User: The target is a DUF2508 family protein from Clostridiaceae bacterium, and the binder is a 65-residue minibinder.

Target sequence: MTGQAIKQKPMFLGFLQRLGSSRAREAAKKAEHEEYMRELAENIRDAYMEWQNALANYETADCKEMIDYYAYRIKASEIRYEFLLRKAKEAKAQ
Starting binder sequence: MSLYTEIIRLVSELYYIAPDDPEVLRKVKSISTNAFRSIMENGGDTSKLEDAIKELEEILREYKQ

This is the structural model for those sequences.
Amino acid sequence: MTGQAIKQKPMFLGFLQRLGSSRAREAAKKAEHEEYMRELAENIRDAYMEWQNALANYETADCKEMIDYYAYRIKASEIRYEFLLRKAKEAKAQ
Amino acid sequence: MSLYTEIIRLVSELYYIAPDDPEVLRKVKSISTNAFRSIMENGGDTSKLEDAIKELEEILREYKQ
């Protein structure tokens, strides 16, 4: 550490608290960004899986109403997927 | 009207007018499925949607004659 054993503990603790405060703010910002990126990645995977499900159900649909339903589900999930990909690109540029 | 909505309209019409023609409906489903898949696989390129519309319109014209 940096000094006398007793004063090192209080001075070391004060130094760590001051360094930890600045580092804690930087770590908190990084942790918030990382959590946002994780949530975004999960939502992207969910949107892609929704698209896959809609496409698979479209392929097996055998009546007009279900064909229409799943075709719009495919489009909706594609829109959401592309939107989330743009958000991820924006977040990476920060 | 978006190209996507036009494909849906054409597919729906063919399913309505040709409900007992499984060969036509299989072809219609294959054309539209491949077009929809191509958007996600090709980064949103819609050129395959235009091709699919032309194919579906031709099938519709032949069926209505």
């Amino acid at each position: 550490m940096t000094g006398q054993a007793i004063k090192q503990k209080p001075m070391f603790l004060g130094f760590l608290q001051r360094l930890g405060s600045s580092r804690a703010r930087e770590a908190a910002k990084k942790a918030e960004h990382e959590e946002y990126m994780r949530e975004l990645a999960e939502n992207i995977r969910d949107a892609y899986m929704e698209w896959q499900n809609a496409l698979a159900n479209y392929e097996t649909a055998d009546c007009k109403e279900m064909i229409d339903y799943y075709a719009y589900r495919i489009k909706a999930s594609e829109i959401r997927y592309e939107f989330l990909l743009r958000k991820a690109k924006e977040a990476k540029a920060q | 009207m978006s190209l996507y909505t036009e494909i849906i309209r054409l597919v729906s019409e063919l399913y309505y007018i040709a409900p007992d023609d499984p060969e036509v409906l299989r072809k219609v489903k294959s054309i539209s499925t491949n077009a929809f898949r191509s958007i996600m696989e090709n980064g949103g390129d819609t050129s395959k949607l235009e091709d699919a519309i032309k194919e579906l319109e031709e099938i519709l014209r032949e069926y209505k004659q």

Advisor: Everything here is computed, not measured: a model generated the interfaces, and scoring them gave the predicted effects on binding.

User: First round: Phe36Met + Arg37His. Is this variant worse at binding the target than the starting design?

Advisor: Yes, it is predicted to be far worse, so the starting design remains the best so far. Both positions are on the binder's second helix. Phe36 lies against target Tyr58 and Ile74; Arg37 touches Trp51 and Leu55 and forms a salt bridge with Glu59. With both mutations, the model finds no placement it trusts. One likely reason is that a flexible Met and a weakly charged His replace an aromatic ring and a full positive charge.

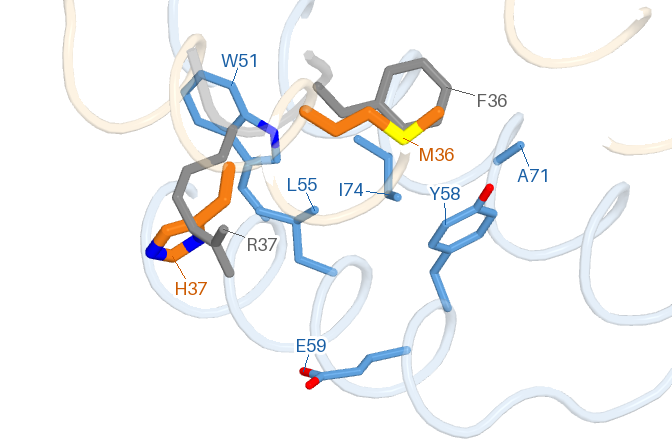
Phe36Met + Arg37His, with the old side chains in gray, the new ones in orange and target residues including Trp51, Tyr58, Glu59 and Ile74 in blue. Here and below, any dashes link polar atoms that lie close in one sampled model; only those that persist from model to model count as bonds in the text.

User: Next, Thr33Ile + Arg37Lys + Met40Pro. Which direction does binding move?

Advisor: Downward, by prediction, and the starting design stays in place. In the second helix, Thr33 touches target Leu55 and Glu59, Arg37 pairs with Glu59, and Met40 reaches Tyr48, Trp51, Glu78 and Tyr81. The variant's pose is too uncertain to read new contacts from. Pro40 is a plausible culprit, since proline tends to disrupt a helix, but three mutations arrived together.

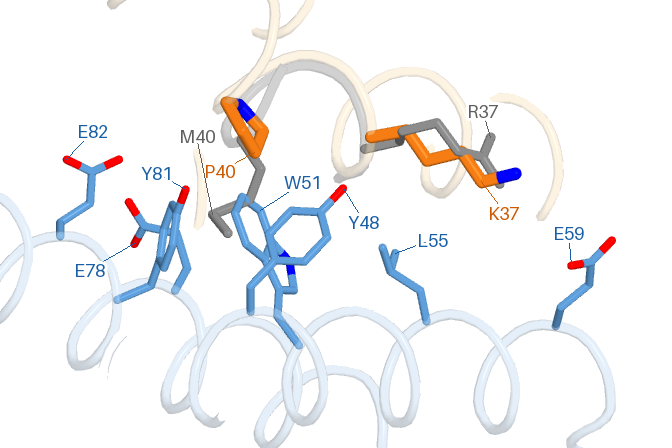
Arg37Lys and Met40Pro near target Tyr48, Trp51, Glu59 and Tyr81.

User: Can you please tell me, is Thr33Tyr + Arg37Tyr better, worse or the same as the best design so far?

Advisor: About the same, by prediction, so it isn't carried forward. Tyr33 keeps Thr33's contacts with target Leu55 and Glu59 and adds Tyr58. Tyr37 keeps only Leu55, losing Trp51 and the salt bridge with Glu59. Nearby, Met40 gains Gln52 and Leu55 but leaves Tyr81. The extra aromatic contact may offset the lost charge pairing.

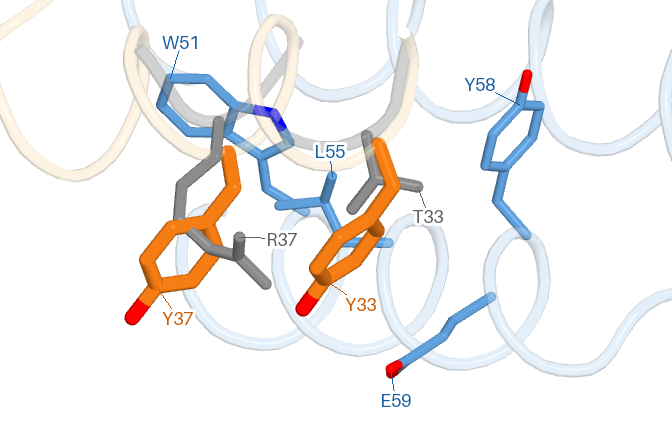
Thr33Tyr + Arg37Tyr beside target Trp51, Leu55, Tyr58 and Glu59.

User: Quick sanity check on Tyr16Glu + Ile39Val: gain, loss or wash?

Advisor: A predicted gain, and this variant becomes the best design so far. Position 16, on the first helix, rests on target Lys64 before and after, but Glu brings a negative charge to that positive one. On the second helix, Val39 keeps Ile39's contact with Glu78. Tyr4 loses its contact with Ile74 and its hydrogen bond to the backbone of Lys75. The better charge match at Lys64 could outweigh that, though the two mutations weren't separated.

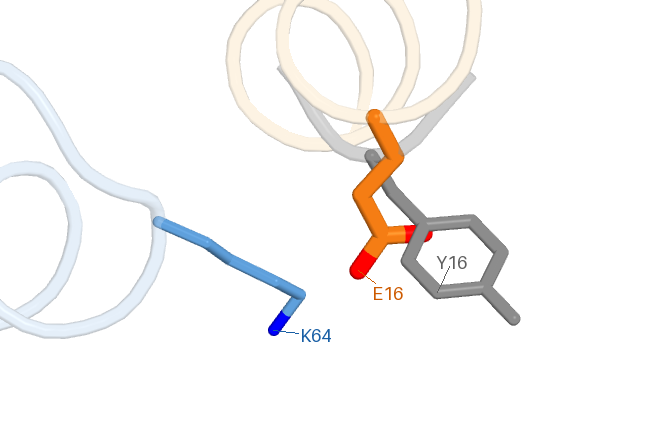
Tyr16Glu facing target Lys64.

User: On that new best design, try Ile8Glu + Ser32Gln. Is it worse at binding the target?

Advisor: Yes, far worse by prediction, and the best design is unchanged. Ile8, on the first helix, sits against target Ala71 and Tyr72. Ser32, on the second, touches and hydrogen-bonds Tyr58. The variant gives no dependable pose. A charged Glu where a greasy Ile had been is a likely problem, but the longer Gln32 may contribute.

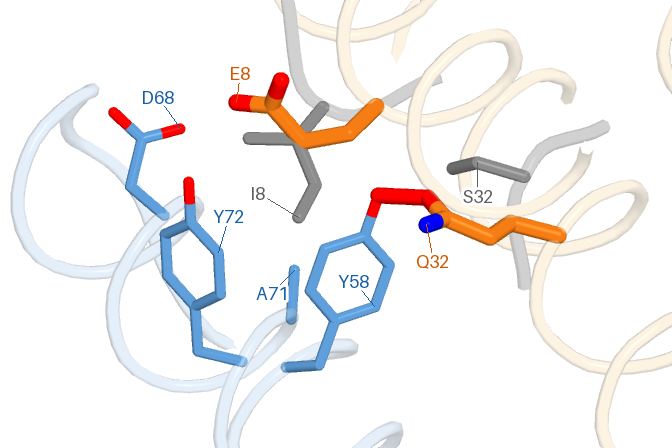
Ile8Glu + Ser32Gln near target Tyr58, Asp68, Ala71 and Tyr72.

User: Which direction does binding move with Tyr15Trp + Arg37Lys + Met40Leu?

Advisor: Downward in the prediction, so the best design stays. Trp15, on the first helix, keeps Tyr15's contact with target Ile67 and adds Asp62 and Cys63. Leu40 retains all of Met40's contacts: Tyr48, Trp51, Glu78 and Tyr81. Lys37, however, keeps only Leu55, without Arg37's contact with Trp51 or its salt bridge with Glu59. That lost pairing may be the cost, though the trio doesn't prove it.

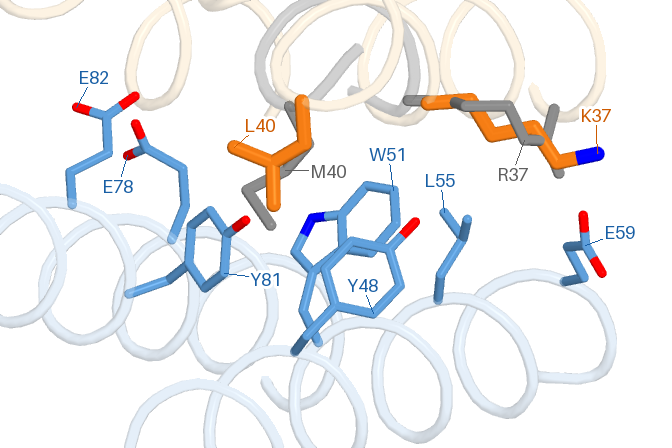
Arg37Lys and Met40Leu with target Tyr48, Trp51, Leu55 and Glu59.

User: Can you tell me whether Phe36Gln + Met40Gln is better, worse or the same?

Advisor: Far worse, by prediction; nothing is carried forward. In the current best design, Phe36 covers target Tyr58, Ala71 and Ile74, while Met40 covers Tyr48, Trp51, Glu78 and Tyr81. With two Gln residues, the model can't place the binder reliably. Polar side chains probably make poor substitutes for two greasy ones against so many aromatic and aliphatic neighbors.

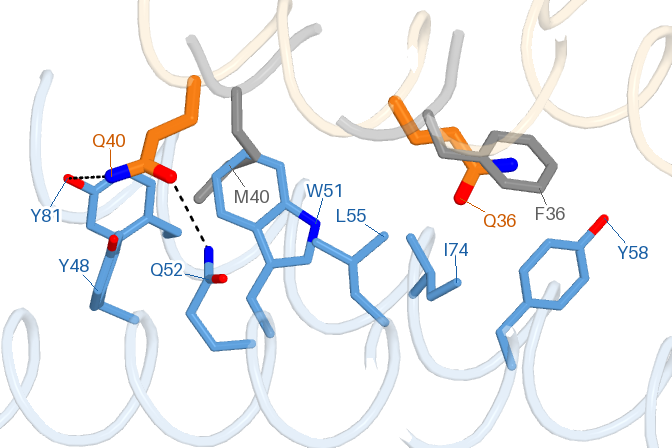
Phe36Gln + Met40Gln near target Tyr48, Trp51, Tyr58 and Ile74.

User: Phe36Lys + Arg37Leu: gain, loss or wash?

Advisor: A large predicted loss, leaving the best design as it was. Phe36 loses its ring and gains a charge facing target Tyr58, Ala71 and Ile74. Arg37 loses the charge that pairs with Glu59. No trustworthy pose comes back. The pair seems to put charge where grease is favored and grease where charge is useful, but the separate costs are unknown.

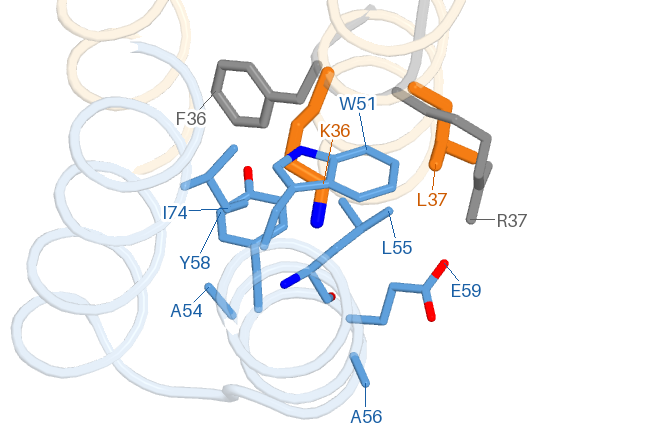
Phe36Lys + Arg37Leu, with the variant laid onto the earlier design's pose, near target Leu55, Tyr58, Glu59 and Ile74.

User: Is Ser12Lys + Met40Arg worse than the best design so far?

Advisor: Yes, it is predicted to be far worse, and it is dropped. Ser12, on the first helix, touches target Lys64 and hydrogen-bonds Asp68. Met40 is among Tyr48, Trp51, Glu78 and Tyr81. The variant has no dependable pose. Lys12 would put a positive charge near Lys64, which probably hurts, while Arg40 adds another charge in a largely aromatic pocket.

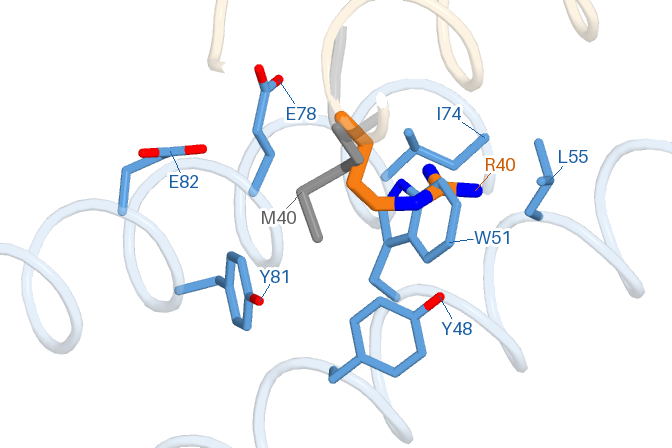
Met40Arg, with the variant laid onto the earlier design's pose, near target Tyr48, Trp51, Glu78 and Tyr81.

User: Which way does binding go with Ser2Asp + Tyr4Leu?

Advisor: Upward, by prediction, making this the new best design. Ser2, in the loop before the first helix, had no steady target contact; Asp2 forms a salt bridge with target Lys75. Leu4 keeps Tyr4's contact with Lys75 and adds Glu78. Tyr15 gains Lys64, while Ser12 loses contact with Lys64, Arg37 with Trp51, and Met40 with Glu78. The new opposite-charge pair is a reasonable explanation, though Leu4 may share in it.

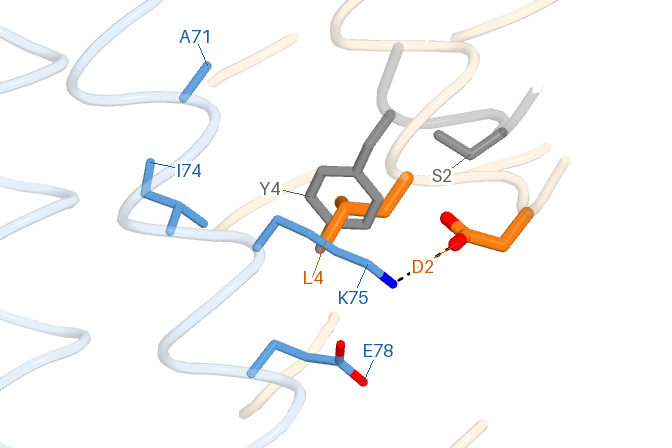
Ser2Asp + Tyr4Leu near target Ala71, Ile74, Lys75 and Glu78.

User: From there, is Lys29Arg + Met40Ile better, worse or the same?

Advisor: Worse, by prediction, so the best design holds. Lys29, on the second helix, hydrogen-bonds the target backbone at Glu59 and Ala61 and rests on Tyr58, Glu59 and Ile67. Arg29 keeps the backbone bonds and adds one at Tyr58, but no longer rests on Glu59. Ile40 keeps Tyr48 and Trp51 but loses Tyr81. The reduced aromatic contact at position 40 may matter, but the pair leaves this open.

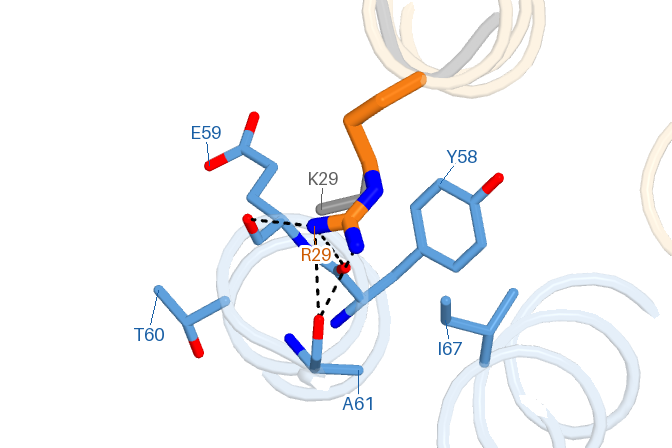
Lys29Arg near target Tyr58, Glu59, Ala61 and Ile67.

User: Quick check on Leu4Tyr + Ile8Val: gain, loss or wash?

Advisor: A wash in the prediction, and the best design stays. Tyr4 keeps target Lys75 but loses Glu78. Val8 leaves Ala71 and Tyr72 for Asp68. Around them, Ser12 loses its hydrogen bonds to Lys64 and Asp68 but still touches Lys64; Val11 gains Ile67, and Tyr15 swaps Lys64 for Asp62. The gains and losses may simply cancel.

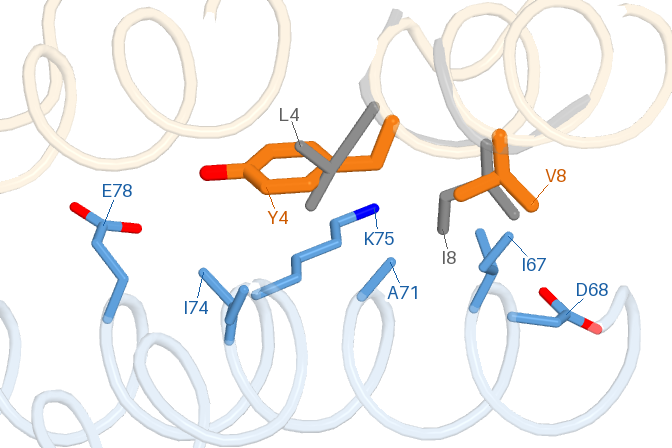
Leu4Tyr + Ile8Val, with the old binder laid onto the new pose, near target Ile67, Asp68, Ala71 and Lys75.

User: Is Ile8Val + Ser12Ala worse than the best design so far?

Advisor: Yes, far worse by prediction, and it goes no further. Val8 keeps contact with target Ala71 and Tyr72. Ala12 has no polar group in its side chain, so the hydrogen bonds to Lys64 and Asp68 vanish and only faint contact remains. That loss is a candidate cause. Still, the previous round lost the same bonds at no net cost, so the contacts don't fully explain the size of the drop.

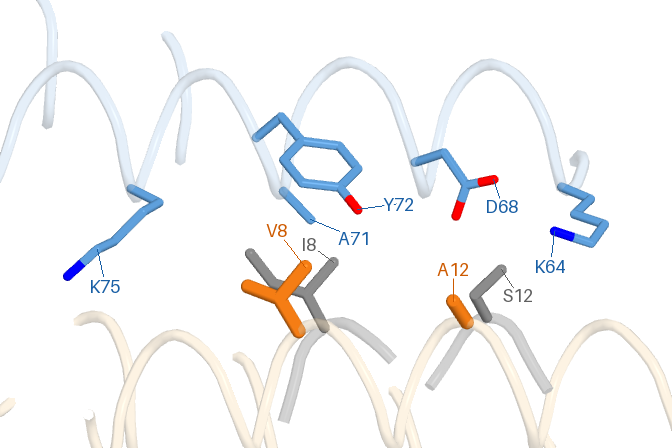
Ile8Val + Ser12Ala near target Lys64, Asp68, Ala71 and Tyr72.

User: Which direction for Ile8Val + Val11Phe + Met40Leu?

Advisor: Sharply downward, by prediction; the best design is unchanged. Val11, on the first helix, only grazes target Tyr58 and Ile67. Ile8 and Met40 have the fuller contacts already described. The variant yields no reliable pose. Phe11's added bulk might crowd the interface, but that is a guess, because the three mutations weren't tested apart.

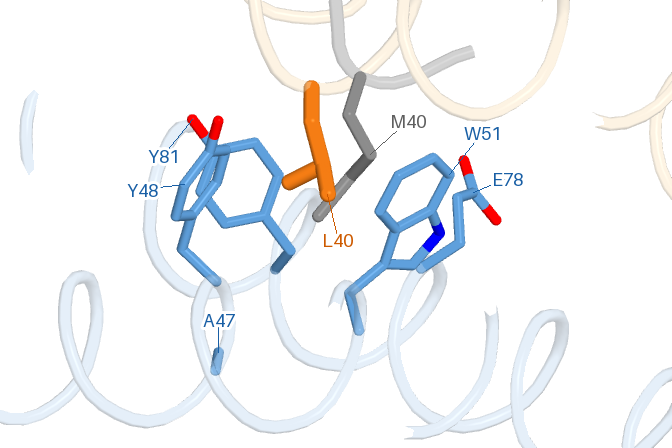
Met40Leu near target Tyr48, Trp51, Glu78 and Tyr81.

User: Can you say whether Lys29His + Phe36His is better, worse or the same?

Advisor: Far worse, by prediction, so it is set aside. His29 still hydrogen-bonds the target backbone at Glu59, and now at Tyr58, but loses Ala61 and its contact with Ile67. His36 touches only Ile74, giving up Tyr58 and Ala71. The smaller, more polar ring at 36 probably covers the greasy surface less well, with the changes at 29 perhaps adding to the loss.

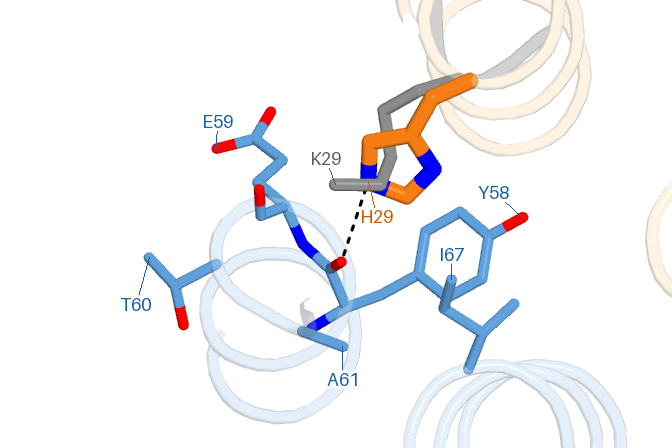
Lys29His near target Tyr58, Glu59, Ala61 and Ile67.

User: Leu3Pro + Thr33Val + Met40Leu: gain, loss or wash?

Advisor: A predicted gain, and this becomes the best design so far. Position 3, at the start of the first helix, has no steady target contact either way. Val33 keeps Glu59 and adds Tyr58. Leu40 keeps Tyr48 and Trp51, trades Tyr81 for Gln52, and its own backbone now hydrogen-bonds Tyr48. Phe36 also gains Leu55, and Val39 gains Trp51. More greasy contact probably helps, but no single mutation can claim the credit.

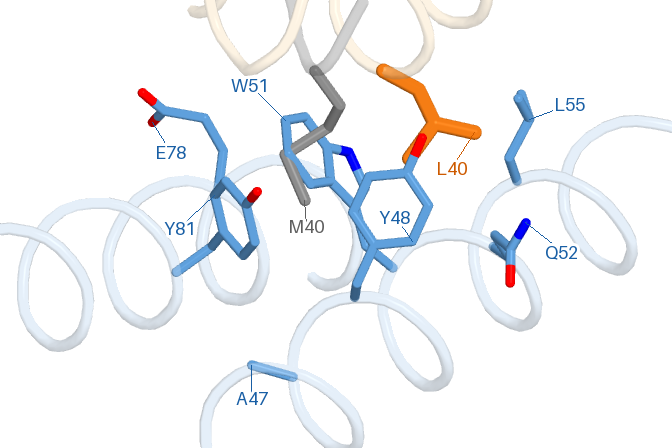
Met40Leu near target Tyr48, Trp51, Gln52 and Tyr81.

User: Against that design, is Leu4Met + Leu40Met worse?

Advisor: No, it is predicted to be about equivalent, so the best design stays. Met4 keeps target Lys75 and Glu78. Met40 keeps every contact of Leu40, including the backbone hydrogen bond to Tyr48, and adds Leu55, while Phe36 loses Leu55. Met and Leu are similar in size and greasiness, which fits the flat result.

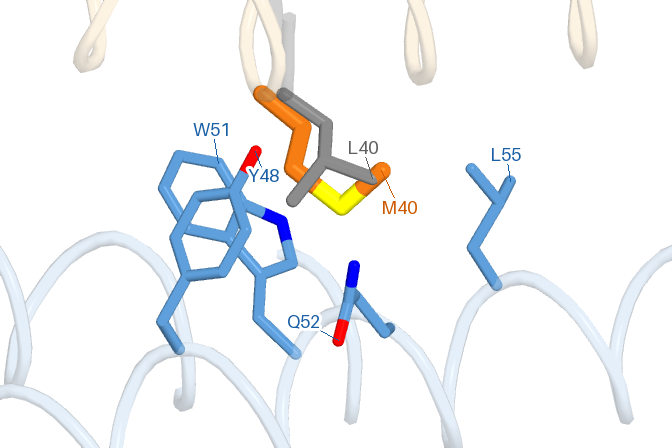
Leu40Met near target Tyr48, Trp51, Gln52 and Leu55.

User: And which direction does binding move with Asp2Gln + Phe36Trp?

Advisor: Far downward, by prediction, and the best design is kept. Gln2 has no charge, so the salt bridge with target Lys75 becomes a hydrogen bond. Trp36 keeps Leu55, Tyr58 and Ile74 and even adds Ala71. Val33 gains Leu55, while Lys29 loses Ile67. The lost charge pair may contribute, but these contacts don't account for so large a drop.

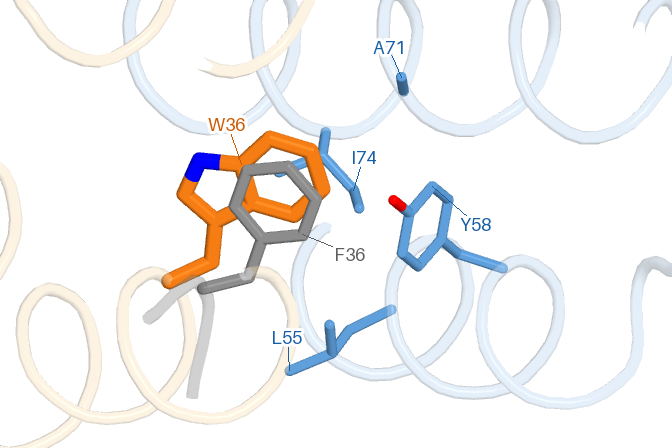
Phe36Trp near target Leu55, Tyr58, Ala71 and Ile74.

User: Which design finishes as the best overall?

Advisor: The one from the Leu3Pro + Thr33Val + Met40Leu round, which also carries the mutations from the two earlier gains. It is predicted to bind far better than the starting design.

Final binder sequence: MDPLTEIIRLVSELYEIAPDDPEVLRKVKSISVNAFRSVLENGGDTSKLEDAIKELEEILREYKQ

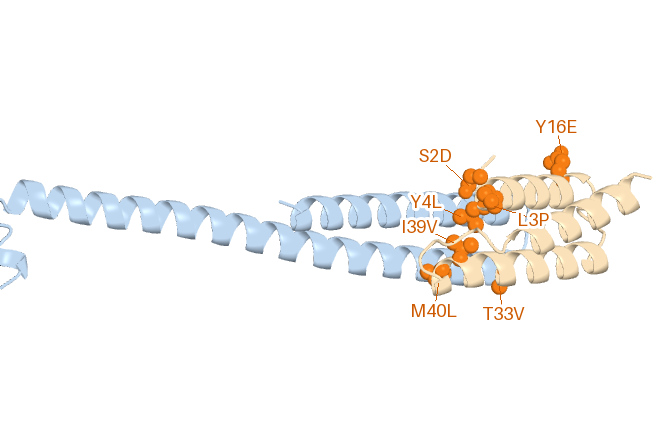
The whole final complex, with the target in pale blue, the binder in pale orange and the side chains that differ from the start as orange spheres.

User: So what does this target want from a binder?

Advisor: The predictions favor a greasy core with matched charges around it. At the core, keep Phe36 against target Leu55, Tyr58 and Ile74: Met, Gln, Lys, His and Trp all appear in far worse variants, though always with a partner mutation. Position 40, near Tyr48 and Trp51, favors Leu or Met; the variants with Gln, Arg, Pro or Ile there all fall. Position 33 accepts Val, and position 8 favors a greasy residue over Glu.

For charge, the predictions favor acids facing the target's lysines: Asp2 at Lys75 and Glu16 at Lys64. Arg37 suits Glu59, although Tyr37 passes when Tyr33 comes with it. Keep Lys29 for the target's backbone around Glu59 and Ala61, and keep Ser12 and Ser32 as small polar residues, with less certainty because their mutations were never tested alone. Position 4 is forgiving: Leu, Tyr and Met come out similar there.

Above all, avoid putting charged or strongly polar side chains into the greasy core, and avoid discarding charge pairs at the rim.